# Designing a minibinder for a DUF1330 domain-containing protein

The target is a DUF1330 domain-containing protein from Alphaproteobacteria.

Target sequence: MKLKALVTALLMSVVGTASLAEKAKSFVVLDILPLKDGATLEQAYDYFKGVEPIFAKYDFHRSDAALEVLSIPRGPVTTDVVNLWATDNPQAAFDGIFADKDYLENHVPLRDSIFDLQAATIIVTKRGDTITTPTGKVTHP

Starting binder sequence: MELSEIERIISKMDLKNLIIDLYIQFQAHMLMNDSEEERKEGEEKYREAVKALKEIRRERKRKRR

Modelled complex:
Amino acid sequence: MKLKALVTALLMSVVGTASLAEKAKSFVVLDILPLKDGATLEQAYDYFKGVEPIFAKYDFHRSDAALEVLSIPRGPVTTDVVNLWATDNPQAAFDGIFADKDYLENHVPLRDSIFDLQAATIIVTKRGDTITTPTGKVTHP
Amino acid sequence: MELSEIERIISKMDLKNLIIDLYIQFQAHMLMNDSEEERKEGEEKYREAVKALKEIRRERKRKRR
């Protein structure tokens, strides 16, 4: 067993540079977590509220309250809730979060009991630049 | 975090989900690093960690009670 490789991967953290009091973060991570059978939206909201102060230590900030899904008119994704997390450095954020003892010990088991992580979709996006055109400003991808 | 503590924490985790967490870390590393050397280093660490987790998961299945 290569436990040292696992330890290295879990402890591979980079000290991120956090910019306090900054405007909009450069990245938004969409967190699409289908519920397990028997789990409730209340449990999901409690999980998100519980991890919010931990994730904030690593510049991973909730952009909005969890977004309740009303309908999915097209596409194969199935979920009841979507979360938006903002950060300037998704690598540093995930490195910190997935090495955080409190998160791993006290919150990951809860996450695993509520969400079907095998069916989850995580999307890292970058905010577009604003481009001025003759008809106005357009956010460019 | 001490190695023995990490082993205890991992013993309580869903290892299939932990592999997903490692994949998320790996993808963020690839997104934020353009150097061929850094990308190869990150890929190797990810591959070794996943291999280790799969071996642990197989051991648990043989020993499940």

However plausible they seem, all structures and binding effects here are computed predictions, not measurements.

## Trial 1: E5L/E7D/N17D/L53F

How do these binder substitutions compare with the starting design, our first incumbent?

Prediction: They greatly diminish binding, leaving no reliable pose. E5L removes helix 1's salt bridge to target K101. In helix 2, N17 hydrogen-bonds to target D112 and Q118, so an aspartate there might be repelled by D112. Neither can be singled out, and E7 and L53, though outside the interface, may also matter.

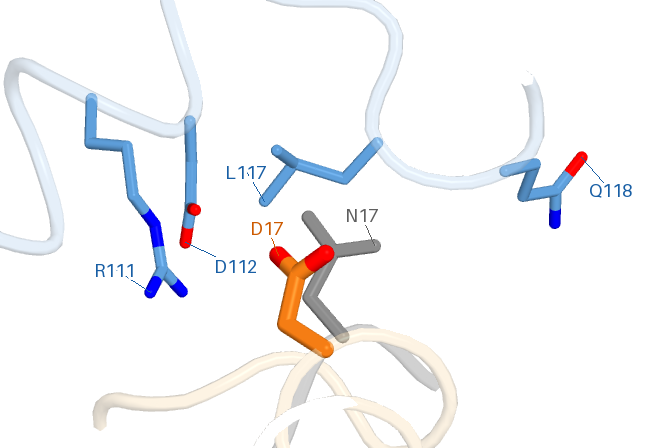
N17D near target R111, D112, L117 and Q118, with the old side chain gray, the new one orange and target residues blue. Only one of the repeated predictions is pictured each time, with dashes for its possible hydrogen bonds; the text counts only contacts that most of the models share.

## Trial 2: E7R/L18I/M32W/L53F

What happens when tryptophan ends helix 2, alongside substitutions in every helix?

Prediction: Binding falls sharply, and the variant cannot be placed confidently. Only M32 was an interface residue, resting against target F27, P90 and Q91. Tryptophan may be too bulky there, although L53F is common to both trials so far.

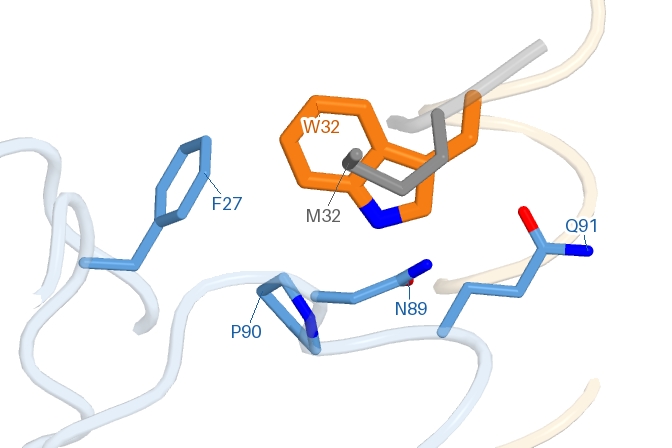
M32W beside target F27, P90 and Q91.

## Trial 3: E7F/M32F/E55Q

Does phenylalanine at position 32, with these partners, behave differently?

Prediction: Binding is essentially unchanged, and the incumbent stays. F32 keeps target F27 and P90 while trading Q91 for V124, suggesting that this largely nonpolar patch accepts a modest ring. Positions 7 and 55 make no lasting target contact.

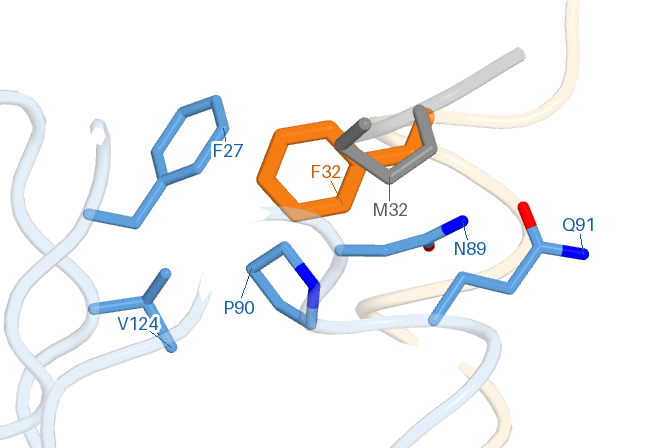
M32F among target F27, P90, Q91 and V124.

## Trial 4: I6R/I20L/H29F

What follows from an arginine in helix 1 and two nonpolar replacements in helix 2?

Prediction: The set boosts binding and becomes the incumbent. L20 lies against target L117 and Q118, as isoleucine did, perhaps with a better-fitting shape. F29 replaces histidine's hydrogen bond to target Q91 with packing, while R6 has no stable partner in this model. The contacts do not reveal which substitution helps.

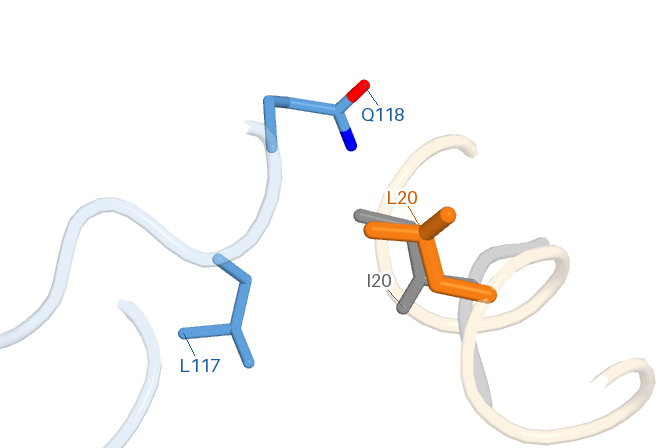
I20L against target L117 and Q118.

## Trial 5: L20I/Y46R/L53H

What if isoleucine returns to position 20 while helix 3 changes too?

Prediction: Binding is much diminished. I20 still meets target L117 and Q118, but binder Q25 loses its hydrogen bond to target D95, and other contacts shift. Positions 46 and 53 stay off the target, so their more polar replacements may act by unsettling the binder's fold.

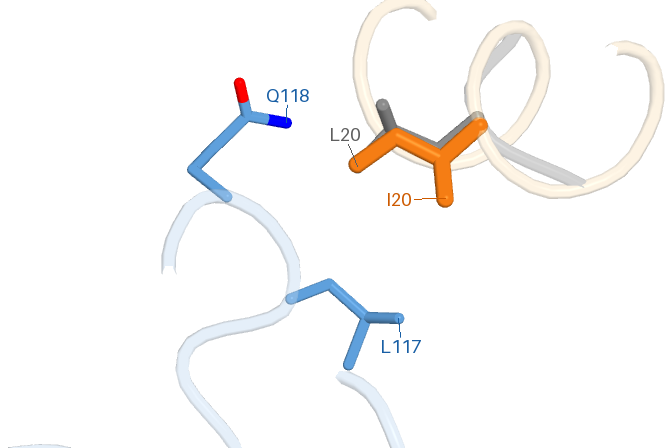
L20I next to target L117 and Q118.

## Trial 6: Y46D/A49G/I56L/E59Q

Do substitutions confined to helix 3 matter?

Prediction: They diminish binding severely, and no trustworthy pose emerges. None of these positions had a consistent target contact, so the interface offers no direct explanation. Aspartate and glycine both tend to destabilize helices, which might weaken the support behind the binding face.

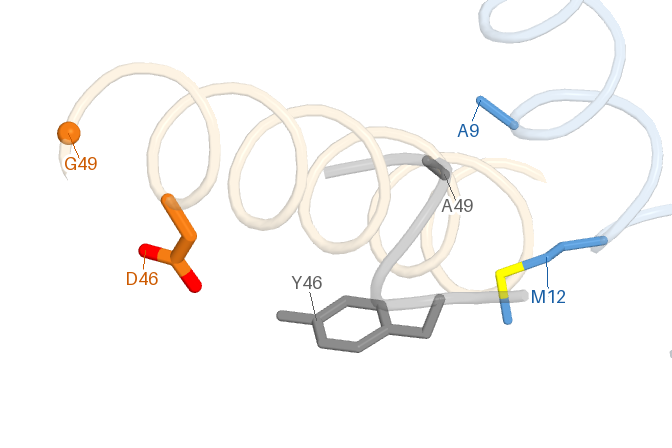
Y46D and A49G, laid onto the earlier design's pose, with target A9 and M12.

## Trial 7: E5Y/Y46V/A52V

How does the binder fare with tyrosine in helix 1 and valines in helix 3?

Prediction: A large drop in binding results, with the pose uncertain. Tyrosine cannot reproduce E5's salt bridge to target K101, and valine favors helices poorly. Every set replacing Y46 has fared badly, hinting at a structural role, though it never changes alone.

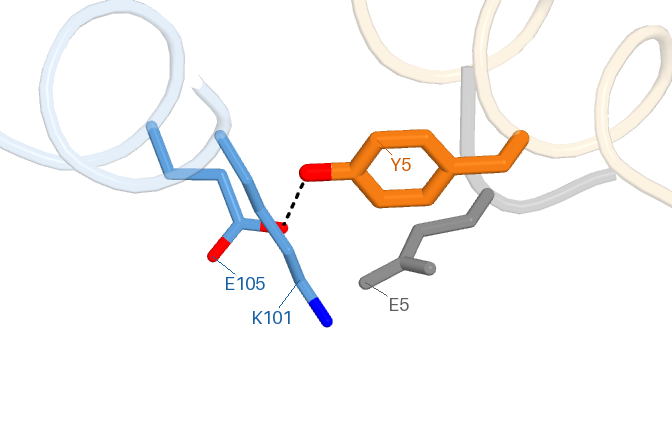
E5Y near target K101 and E105.

## Trial 8: N17S/L20I/F29R

What do these substitutions along helix 2 do together?

Prediction: They strongly diminish binding. The shorter S17 keeps a hydrogen bond to target D112 but loses the one to Q118, along with asparagine's packing on D112 and L117. I20 retains the same neighbors. R29 adds a salt bridge to target D95, showing that a new charge pair need not improve the whole design.

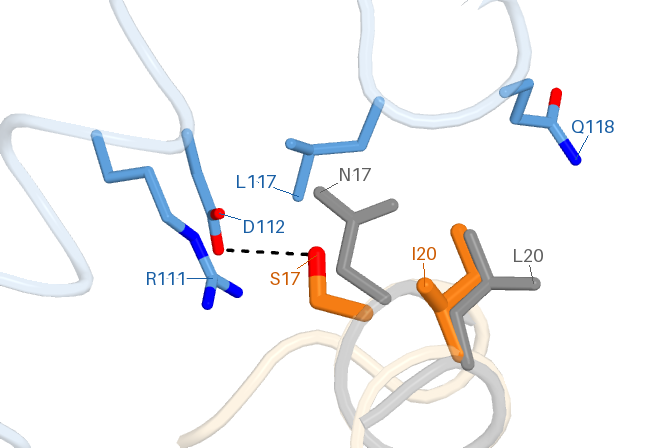
N17S and L20I near target D112, L117 and Q118.

## Trial 9: E5M/R6H/N17L

What about leucine at position 17, with two substitutions in helix 1?

Prediction: Binding suffers heavily, and no dependable pose remains. Leucine is close to asparagine in size, but its side chain cannot hydrogen-bond to target D112 or Q118. Methionine likewise lacks the charge that paired E5 with target K101. Either loss could contribute, as could R6H.

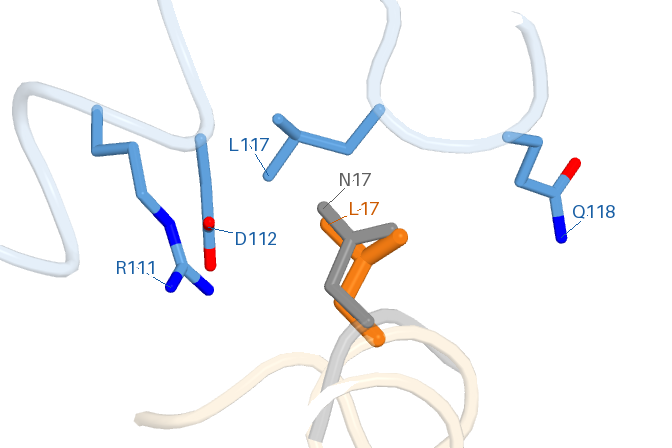
N17L beside target D112, L117 and Q118.

## Trial 10: M13L/K45R/R57A

How does changing the loop after helix 1, together with helix 3, affect the design?

Prediction: Binding gets a boost, making this the incumbent. M13 only grazed target L104 and V108, whereas L13 settles against V108 and P109, a nonpolar surface suited to leucine. R45 forms a salt bridge to target D95 that lysine did not, and position 57 stays clear of the target. Both new interactions plausibly help.

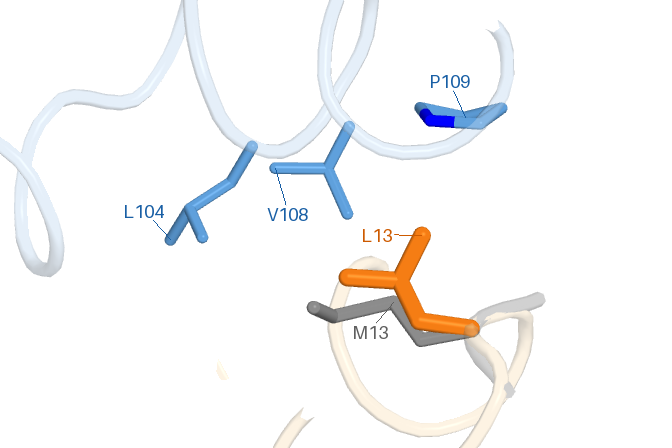
M13L by target L104, V108 and P109.

## Trial 11: R8Y/A28K/M32Y/R45Y

What comes of introducing three tyrosines and a lysine?

Prediction: Together they diminish binding drastically, leaving the placement unresolved. Tyrosine cannot maintain the salt bridges from R8 to target E105 or from R45 to target D95. In helix 2, little A28 nestles against target P90, Q91 and F94, where lysine probably lacks room. Y32 also brings a hydroxyl to a mostly nonpolar patch.

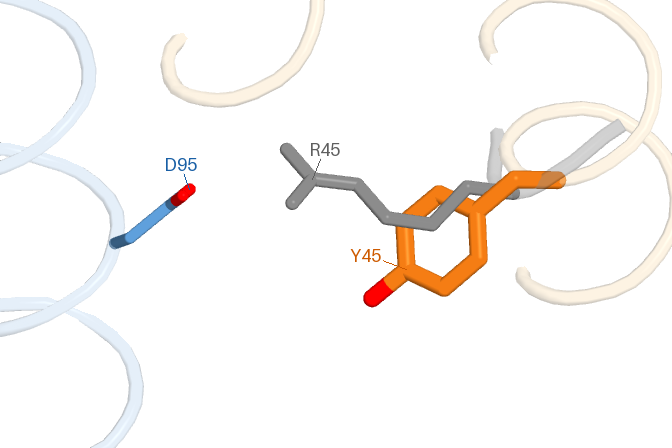
R45Y, laid onto the earlier design's pose, with target D95.

## Trial 12: I19Y/Q25K/A52L

How does lysine midway along helix 2 perform with these companions?

Prediction: Binding is diminished. Q25 lay against target F94 and F98 and hydrogen-bonded to D95. K25 touches the same residues but makes neither that bond nor a salt bridge, so opposite charges alone apparently do not suffice. Y19 and L52 lack persistent target contacts, and their effects cannot be separated out.

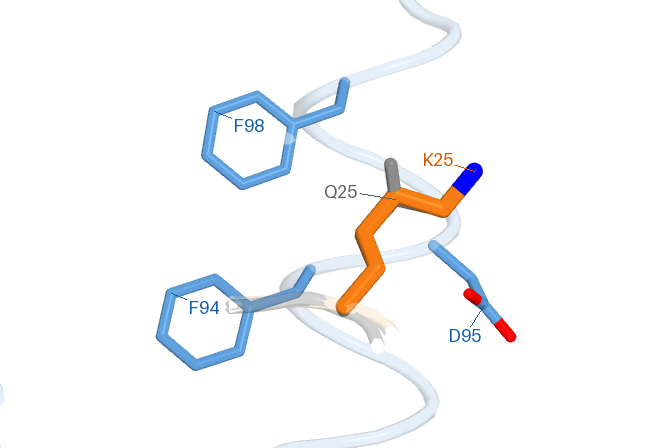
Q25K among target F94, D95 and F98.

## Trial 13: I10L/L22A/A52L/E55R

What if A52L appears with different partners, spread across the helices?

Prediction: This combination boosts binding and takes over as incumbent. In helix 1, L10 reaches target L104, which isoleucine did not steadily touch, and binder L31 gains contact with target V124. Added nonpolar packing may explain the gain, though the other substitutions could act indirectly. A52L is evidently tolerable in this setting.

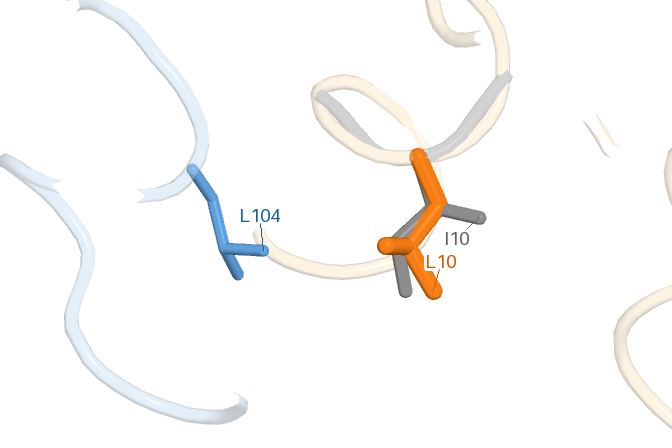
I10L beside target L104.

## Trial 14: I9H/L20W/F29Y

What is the effect of these aromatic replacements in helices 1 and 2?

Prediction: Binding declines steeply. I9 packed against target K101, L104 and E105, but the more polar H9 keeps only E105. W20 merely brushes target L117, Q118 and A120, while Y29 stays on Q91. Helix 1 also loses packing with target K101 and the hydrogen bond that R6 now makes in the incumbent to target F98's backbone. The rings at 9 and 20 probably fit poorly.

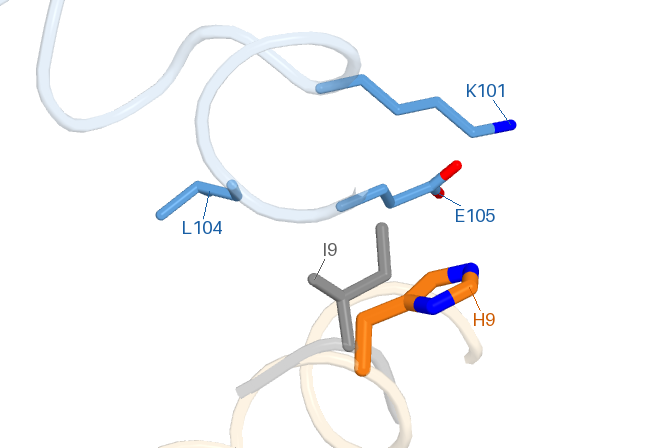
I9H near target K101, L104 and E105.

## Trial 15: I9L/D14A/I24R

What happens with arginine in helix 2, leucine in helix 1 and alanine between them?

Prediction: The trio greatly diminishes binding and yields no convincing pose. I24 sits against target F94, F98 and I122, a hydrophobic cluster where burying a charge would likely be costly. I9L also reshapes an interface side chain, whereas D14 only skimmed target D112.

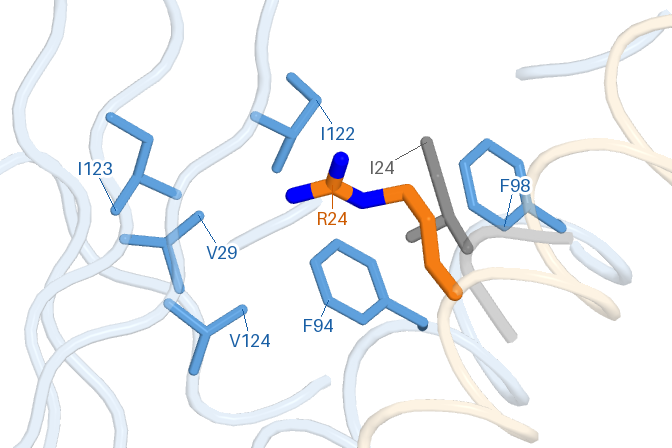
I24R, laid onto the earlier design's pose, with target F94, F98, I122 and V124.

## Trial 16: D21W/Q25V/A28V

How does a more hydrophobic helix 2 fare?

Prediction: Binding is far weaker, with no well-defined pose. The substitutions remove the groups behind D21's salt bridge to target R111 and Q25's hydrogen bond to target D95. Valine may also crowd target P90, Q91 and F94, where A28 fit. This surface seems to need polar partners as well as nonpolar ones.

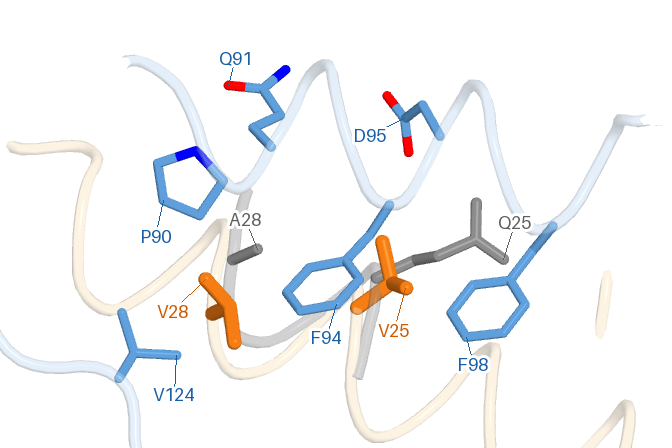
Q25V and A28V, laid onto the earlier design's pose, with target P90, Q91, F94, D95 and F98.

## Trial 17: E5D/R6E/L10M

What results from these substitutions within helix 1?

Prediction: They diminish binding, so the incumbent stands. D5 preserves the salt bridge to target K101. However, glutamate cannot donate R6's hydrogen bond to target F98's backbone and only grazes A99 and K101. M10 touches target F98 and L104 lightly, where leucine packed against L104. These looser contacts may account for the decline.

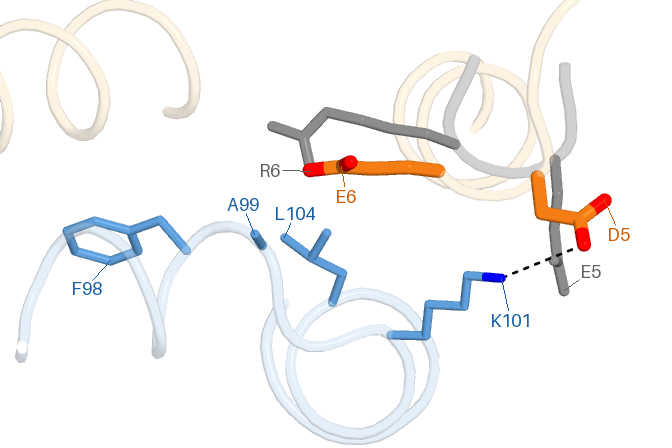
R6E and E5D near target F98, A99, K101 and L104.

## The final design

The best design comes from trial 13 and carries I6R/I10L/M13L/I20L/L22A/H29F/K45R/A52L/E55R/R57A. It is predicted to bind far better than the starting design, with a confidently modelled interface.

Final binder sequence: MELSERERILSKLDLKNLILDAYIQFQAFMLMNDSEEERKEGEERYREAVKLLKRIARERKRKRR

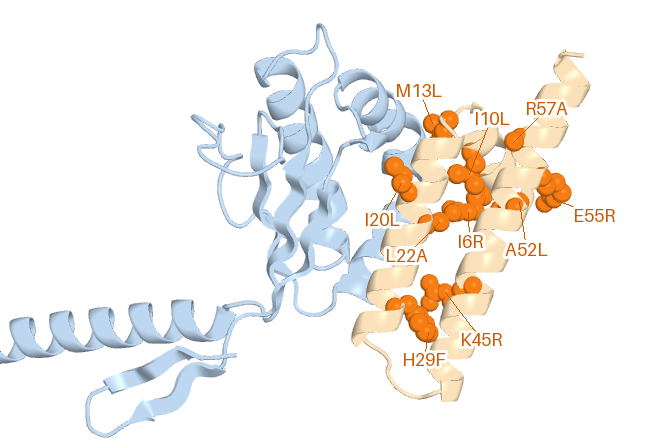
The whole final complex, with the target pale blue, the binder pale orange and side chains that differ from the start as orange spheres.

## What this target wants from a binder

Because substitutions came in groups, these preferences are inferences. The predictions favor medium-sized aliphatic side chains at the heart of the interface: binder I9, L10 and L13 along target L104, V108 and P109; L20 against target L117 and Q118; and I24 against target F94, F98 and I122. Toward the end of helix 2, they favor a small A28, F29 on target Q91, L31 on target V124, and methionine or phenylalanine at 32 beside target F27 and P90.

They also favor well-matched polar partners: binder E5 with target K101, R6 with the F98 backbone, R8 with E105, N17 with D112 and Q118, D21 with R111, and both Q25 and R45 with D95.

The models argue against charge at 24, extra bulk at 28, tryptophan at 20 or 32, and stripping away those polar groups. They also favor keeping binder Y46 and L53, which may support the fold without steadily touching the target.